Scientist: How does a nanobody cover a site where greasy methionines and aromatic rings lie among charged side chains? The target is a bacterial regulator of ribonuclease activity B domain-containing protein.

Target sequence: MKKIASLLVGLVLAATSVGQTAPPISKSQLQSMFDSMRRDAPWNVDGPLLWGYFFTNKTPEPLRRAGEQLEVMGYRVVDLSERADAAASARWWLHVEKIETHTVESLHARNQELHALASKMSLNSYDGMDVGPVP

Starting nanobody: QVQLQESGGGLVQPGGSLRLSCAASGGLEYIFRLSWVRQAPGEGREWVSSIKLFGDSTFYADSVKGRFTIARDNVKNTLYLLMDSLKSDDTAVYYCAKYRRSRGSDYYDHWGQGTQVTVSS

Predicted starting complex, target first:
Amino acid sequence: MKKIASLLVGLVLAATSVGQTAPPISKSQLQSMFDSMRRDAPWNVDGPLLWGYFFTNKTPEPLRRAGEQLEVMGYRVVDLSERADAAASARWWLHVEKIETHTVESLHARNQELHALASKMSLNSYDGMDVGPVP
Amino acid sequence: QVQLQESGGGLVQPGGSLRLSCAASGGLEYIFRLSWVRQAPGEGREWVSSIKLFGDSTFYADSVKGRFTIARDNVKNTLYLLMDSLKSDDTAVYYCAKYRRSRGSDYYDHWGQGTQVTVSS
């Protein structure tokens, strides 16, 4: 019996996070994110941070238009590129960023706003956000 | 900034299994995408698998689909790659990598030091 290999497979599957799943991003997922940052991140979660926001589409043109609109709204376009490591429906990524301060509540509202923008502009999805220190 | 450390590599026979781990000292729950990337001797880096923080969450290169599983553990702040049915072609140094958050020439801005996987044929 490969008892060690079987046990390790079971342990890994049990350790898999189930909270990483489908849109929309819940307040509880955001609370977990903020709790994790307070515990582990080397920056002040309550201050200005560099927030990144990600949109996907099968083709680049709708993303280019969305990027232009987001720039008018005060975001900065970081990257619009094709990704070999993504599903065909999400082959292209638009990455925008903004320096701002969030709470769980304001980030939840921001996610709702960006999800609505993605729908309005016929993008395949708004995929979520990340964060790090201001440069 | 996040620090990434891989472990769990080793020597295994074809058909065997390994579990790789990537510990993140700054936590994982705010990183949009984490990936496993491998590099065989004399070759360029090859993307293996990715996991996103939200949405459709896991992706695999065709060469590993059905054999490898990416997962994460929010309690331990650890990314895993469970590798089954290993082949000699899987021999490589395996890195975990974080997608870049800001502008730059590199697709990934943080890497671990790598862990060697050797599948003896």

Colleague: It has to bury nonpolar surface while leaving the charges with partners or water. All structures and outcomes here are computed, with no laboratory measurement. Numbering runs sequentially along each chain, without an antibody scheme.

Scientist: Does the binder's Lys52→Asn mutant, in CDR2, hold the target more tightly?

Colleague: Seemingly not; its predicted grip loosens sharply. Lys52 forms a salt bridge with target Asp127, and the mutant cannot be placed reliably. That charge pair probably matters in this particular background, so the parent sequence stays.

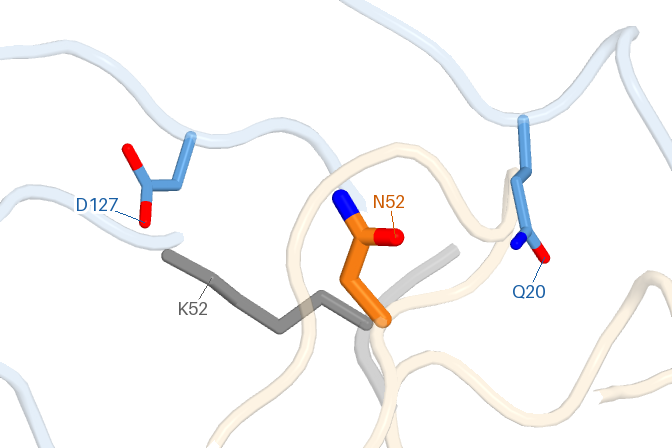
Lys52→Asn near target Gln20 and Asp127, with the old side chain gray, the new one orange and target residues blue. Only one of the repeated predictions is pictured each time, with dashes for its possible hydrogen bonds; the text follows the consensus of the predictions, so the two can differ.

Scientist: Is it true that Gly55→Phe in CDR2 with Ser102→Tyr in CDR3 binds more poorly?

Colleague: Yes, predicted binding is weaker. Gly55 grazes target Thr21 and Pro23, and Ser102 grazes target Val78. The mutant has no dependable pose, so crowding by either ring is only a guess.

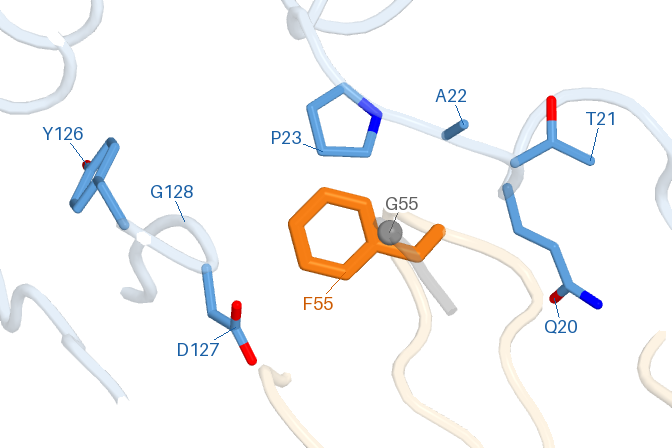
Gly55→Phe near target Thr21, Pro23 and Asp127.

Scientist: Does binding get worse or better with Glu29→Gly in CDR1?

Colleague: Far better, by prediction, and this becomes the parent sequence. Glu29 lies against target Ser32 and Ser36, hydrogen-bonding to Ser32, whereas glycine only brushes target Met33 and Ser36. The binder shifts, bringing its Leu53 onto Met33, although its Phe32 and Arg101 lose some contacts. Removing the side chain may let the loop settle against the helix.

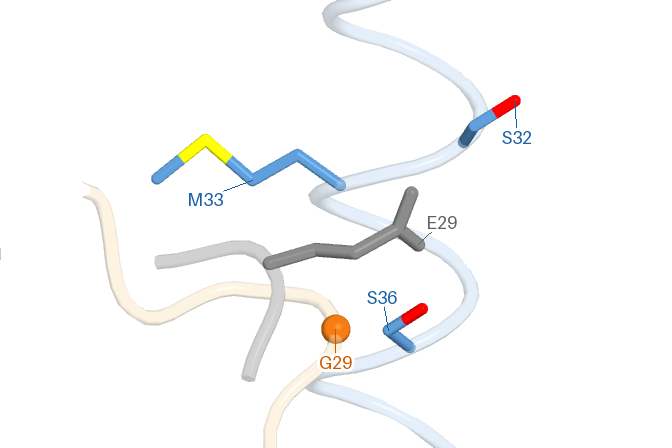
Glu29→Gly beside target Ser32, Met33 and Ser36.

Scientist: How would Tyr30→Phe in CDR1, with Tyr99→Glu and Arg101→Leu in CDR3, change the interaction?

Colleague: Little change is predicted, so none is kept. Phe30 retains tyrosine's contacts around target Met33, Met37 and Trp43, adding Val131. Glu99 trades packing against target Phe54 and Arg83 for a salt bridge to Arg83, and Leu101 reaches target Leu50 and Asp130. Gains and losses might cancel.

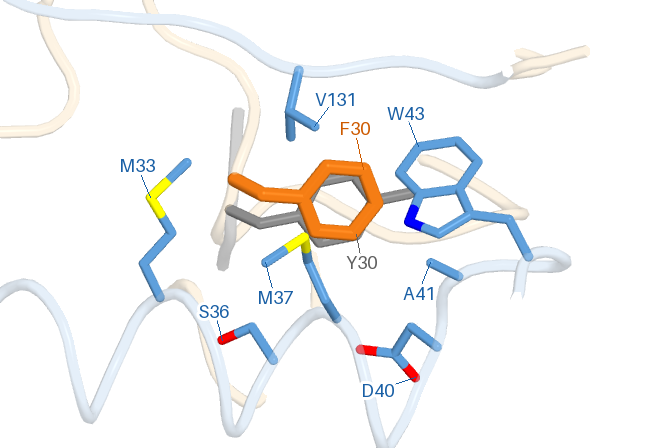
Tyr30→Phe among target Met33, Met37, Trp43 and Val131.

Scientist: Could Ser35→Asn in CDR1 and Tyr107→Glu in CDR3 cost the binder some grip?

Colleague: No, the modelled grip tightens, and both join the parent sequence. Tyr107 rests on target Arg83 and hydrogen-bonds to the Glu82 backbone. Glu107 instead pairs with Arg83's positive charge, despite lying near target Asp85. Binder residue 35 skims Asp85 either way. This mutant alone cannot divide the credit.

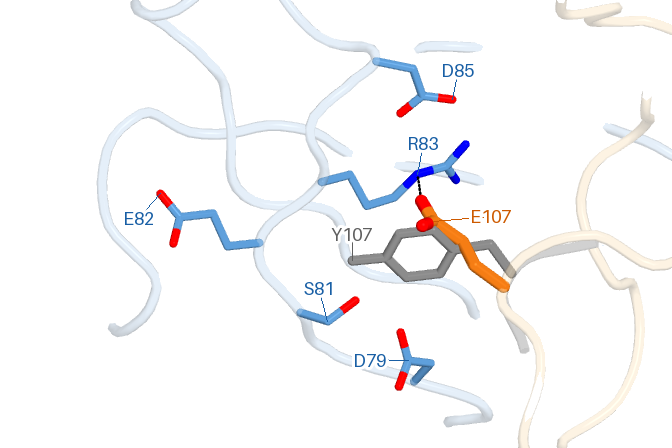
Tyr107→Glu near target Glu82, Arg83 and Asp85.

Scientist: Does reverting just Asn35→Ser give a tighter hold?

Colleague: Seemingly not; the predicted hold loosens, so Asn35 helps here and stays. Both side chains make only glancing contact with target Asp85. With serine, binder Arg33 switches its salt bridge from target Asp127 to Asp85, which suggests an indirect effect.

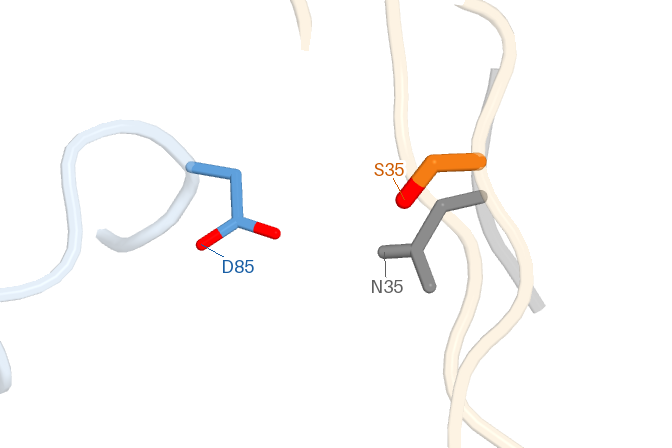
Asn35→Ser beside target Asp85.

Scientist: Is the mutant with Phe32→Leu in CDR1 and Tyr99→Leu a poorer binder than the parent sequence?

Colleague: Yes, it is predicted to be. Leu32 keeps target Gly128 and Met129 but loses Ile25 and Asp127. Leu99 meets target Trp93 in place of Phe54, Arg83 and His95. Broad rings may cover these strands better than leucine, though the two effects are not separated.

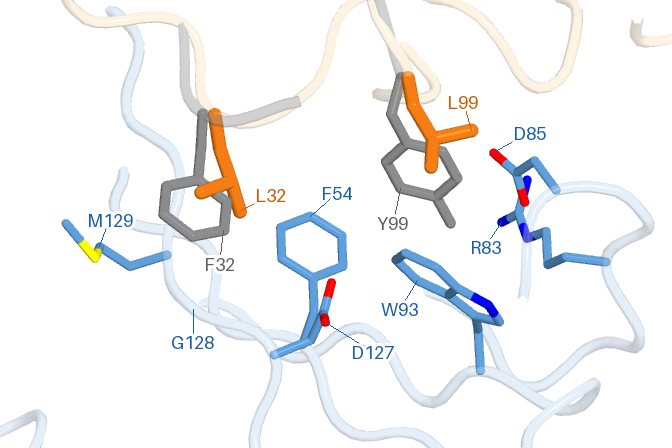
Phe32→Leu and Tyr99→Leu near target Phe54, Arg83, Trp93 and Met129.

Scientist: Is binding worse or better with Arg33→His in CDR1, Phe54→Tyr in CDR2 and Glu107→Trp?

Colleague: Worse, the prediction says, with a shifted pose. His33 hydrogen-bonds to target Asp127's backbone but loses arginine's salt bridge to it. Binder Tyr54 stays on target Ile25 and Gln29, adding a hydrogen bond. Trp107 gives up target Arg83 and finds no lasting partner. Losing two charge pairs is a plausible cause.

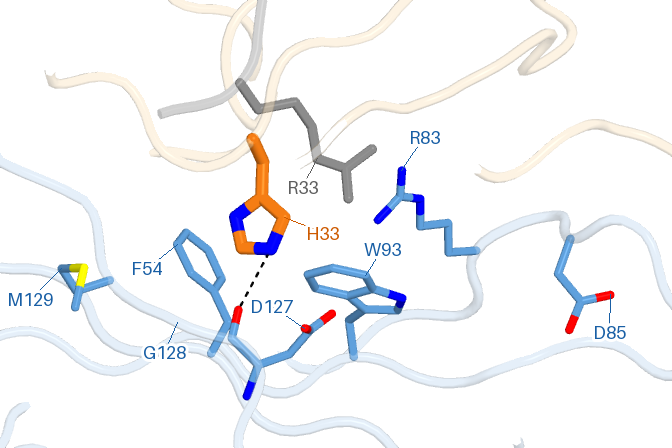
Arg33→His near target Phe54, Asp85, Trp93 and Asp127.

Scientist: What would Arg103→Ser and Asp106→Glu, both in CDR3, do to the interaction?

Colleague: They are expected to leave it about as strong, and neither is kept. Ser103 removes a positive charge near target Arg76 and just reaches Val78, while residue 106 has no stable contact in either form. The pose shifts and binder Tyr108 hydrogen-bonds to target Asp85, without evident benefit.

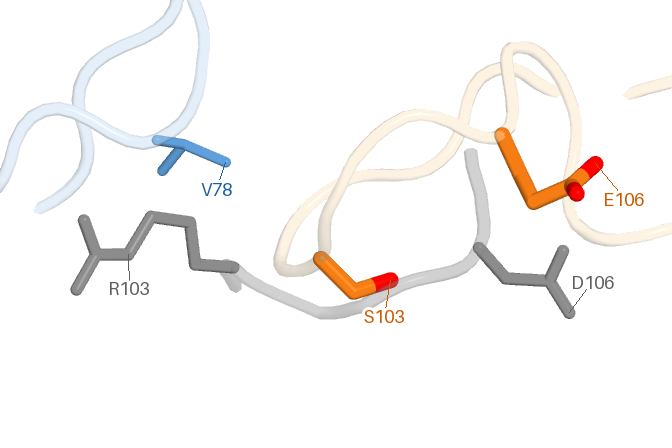
Arg103→Ser and Asp106→Glu with target Val78.

Scientist: Could Gly27→Lys in CDR1 loosen the grip?

Colleague: Yes, the predicted loss is large. Gly27 lightly touches target Asp40. Lysine packs against it, but binder Asn77 loses its hydrogen bond to that residue, and binder Tyr30 and Trp47 lose target Met33 and Ala84, respectively. A long side chain seems disruptive here despite its complementary charge.

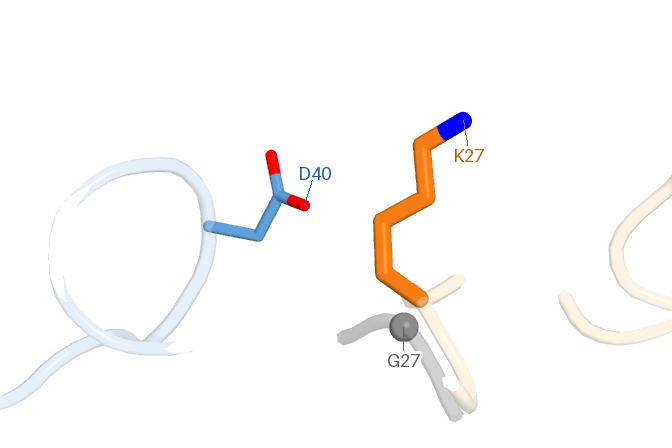
Gly27→Lys beside target Asp40.

Scientist: Does Phe32→Lys with Arg101→Met hold on more tightly?

Colleague: Seemingly not; computed binding weakens, and the binder docks differently. Residue 32 leaves the target's Asp127 to Met129 stretch for Phe54 and Trp93, putting its new charge near Arg83. Residue 101 moves from target Gly132 to Ile25, Gln29, Met33 and Met129. Losing the ring may unseat the binder, but neither substitution is isolated.

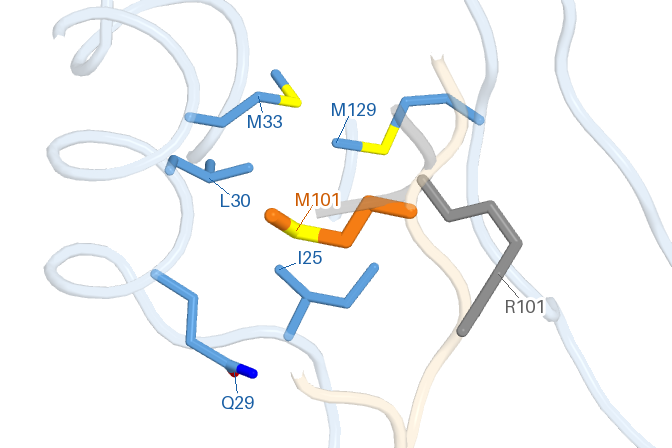
Arg101→Met with target Ile25, Gln29, Met33 and Met129.

Scientist: Would I be right that Gly29→Tyr with Tyr30→Glu binds more poorly?

Colleague: Yes, far more poorly in the prediction. The pose shifts, and Tyr29 takes over part of Tyr30's patch on target Met37, Ala41 and Trp43. Glu30 keeps only Trp43, and binder Trp47, Leu53 and Asn77 lose contacts. A carboxylate probably suits this greasy patch badly, and bulk at 29 may add to the trouble.

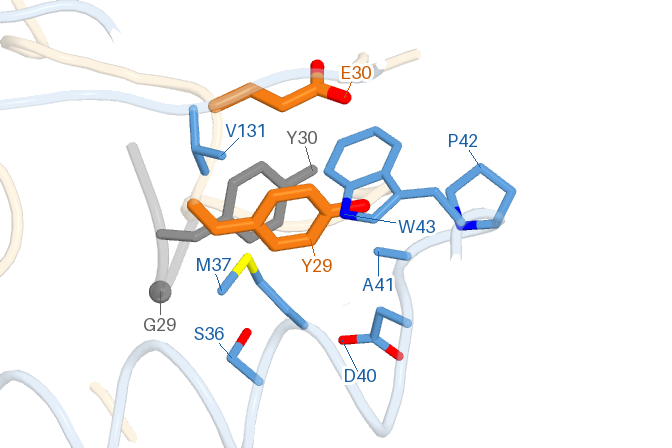
Gly29→Tyr and Tyr30→Glu near target Met37, Ala41 and Trp43.

Scientist: Does binding get worse or better when Asn35→Ser, Lys52→Asn and Arg101→Met come together?

Colleague: Better, as modelled, and all three enter the parent sequence. Where Arg101 rests only on target Gly132, Met101 also covers Leu50, Asp130 and Val131. Asn52 gives up the salt bridge to target Asp127, as does binder Arg33, and Ser35 still skims target Asp85. Binder Tyr30 gains target Val131, while Phe32 gains target Phe54 and Trp93. Wider nonpolar packing may outweigh the lost charge pairs. Asn35→Ser and Lys52→Asn each hurt alone, so context appears to matter.

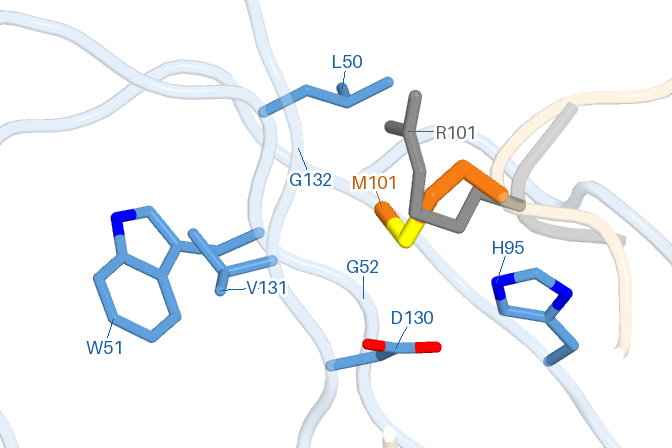
Arg101→Met among target Leu50, Asp130, Val131 and Gly132.

Scientist: How would Gly27→Glu and Ile31→Leu in CDR1 change the interaction?

Colleague: They are predicted to weaken it greatly. Gly27 and Ile31 only graze target Asp40 and Asp130, respectively, and the mutant's placement is too uncertain to read contacts from. Glutamate might crowd or repel Asp40, but Leu31 could also be responsible.

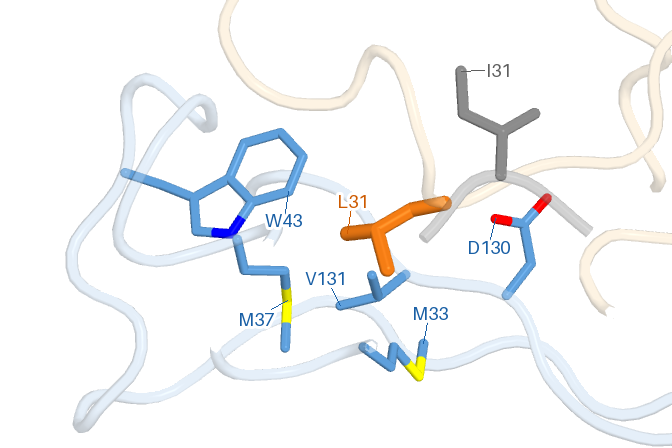
Ile31→Leu near target Trp43, Asp130 and Val131.

Scientist: Could Phe32→Met alone cost some grip?

Colleague: Yes, the predicted grip loosens. Methionine keeps target Met129 and Asp130, including the backbone hydrogen bond to Asp130, but loses target Phe54, Trp93, Asp127 and Gly128. A flexible nonpolar chain apparently cannot replace the ring's flat face.

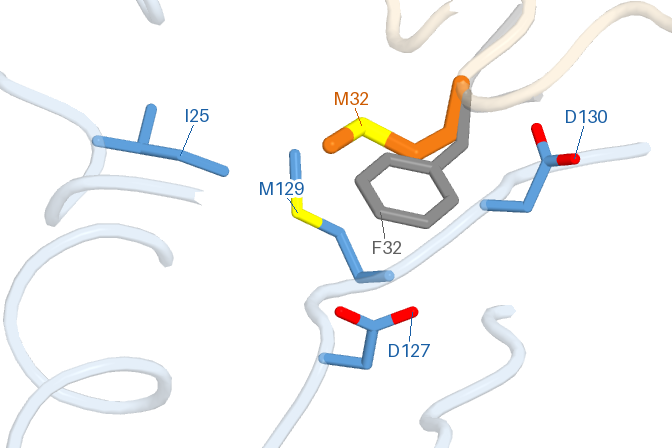
Phe32→Met near target Ile25, Asp127, Met129 and Asp130.

Scientist: Which design comes out best overall?

Colleague: The one carrying Glu29→Gly, Lys52→Asn, Arg101→Met and Tyr107→Glu, with serine back at 35. It is predicted to bind far better than the start, and its interface is modelled with confidence.

Final sequence: QVQLQESGGGLVQPGGSLRLSCAASGGLGYIFRLSWVRQAPGEGREWVSSINLFGDSTFYADSVKGRFTIARDNVKNTLYLLMDSLKSDDTAVYYCAKYRMSRGSDEYDHWGQGTQVTVSS

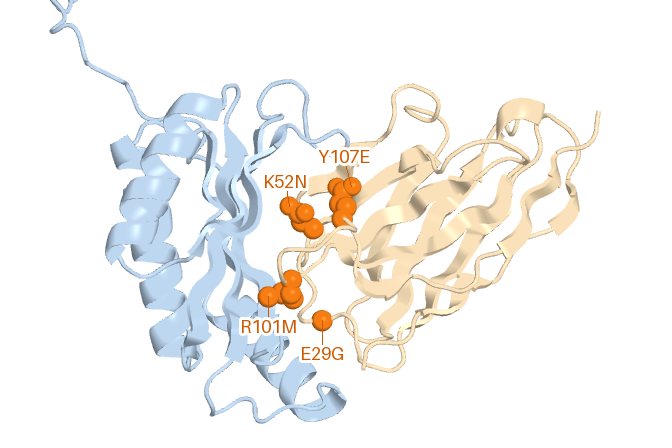
The final complex, with the target pale blue, the binder pale orange and side chains that differ from the start as orange spheres.

Scientist: So what does this target want from a binder?

Colleague: The predictions favor an aromatic core. Binder position 30 suits a ring against target Met33, Met37 and Trp43. Binder Phe32 spans target Phe54, Trp93 and Asp127 to Asp130, and binder Tyr99 meets target Arg83, Trp93 and His95. The case for Phe32 is clearest, since a single substitution tests it. Binder Met101 extends the nonpolar cover to target Leu50 and Val131, and binder Glu107 pairs with target Arg83, though both are favored only as parts of combinations. Binder Arg33 and Arg100 supply positive partners for target Asp85 and Asp79.

The predictions also favor glycine at binder positions 27 and 29, beside the helix. They argue against long side chains there, against losing the ring at 32 and, less directly, against a charge at 30. The choices at 35 and 52 appear to depend on the rest of the sequence.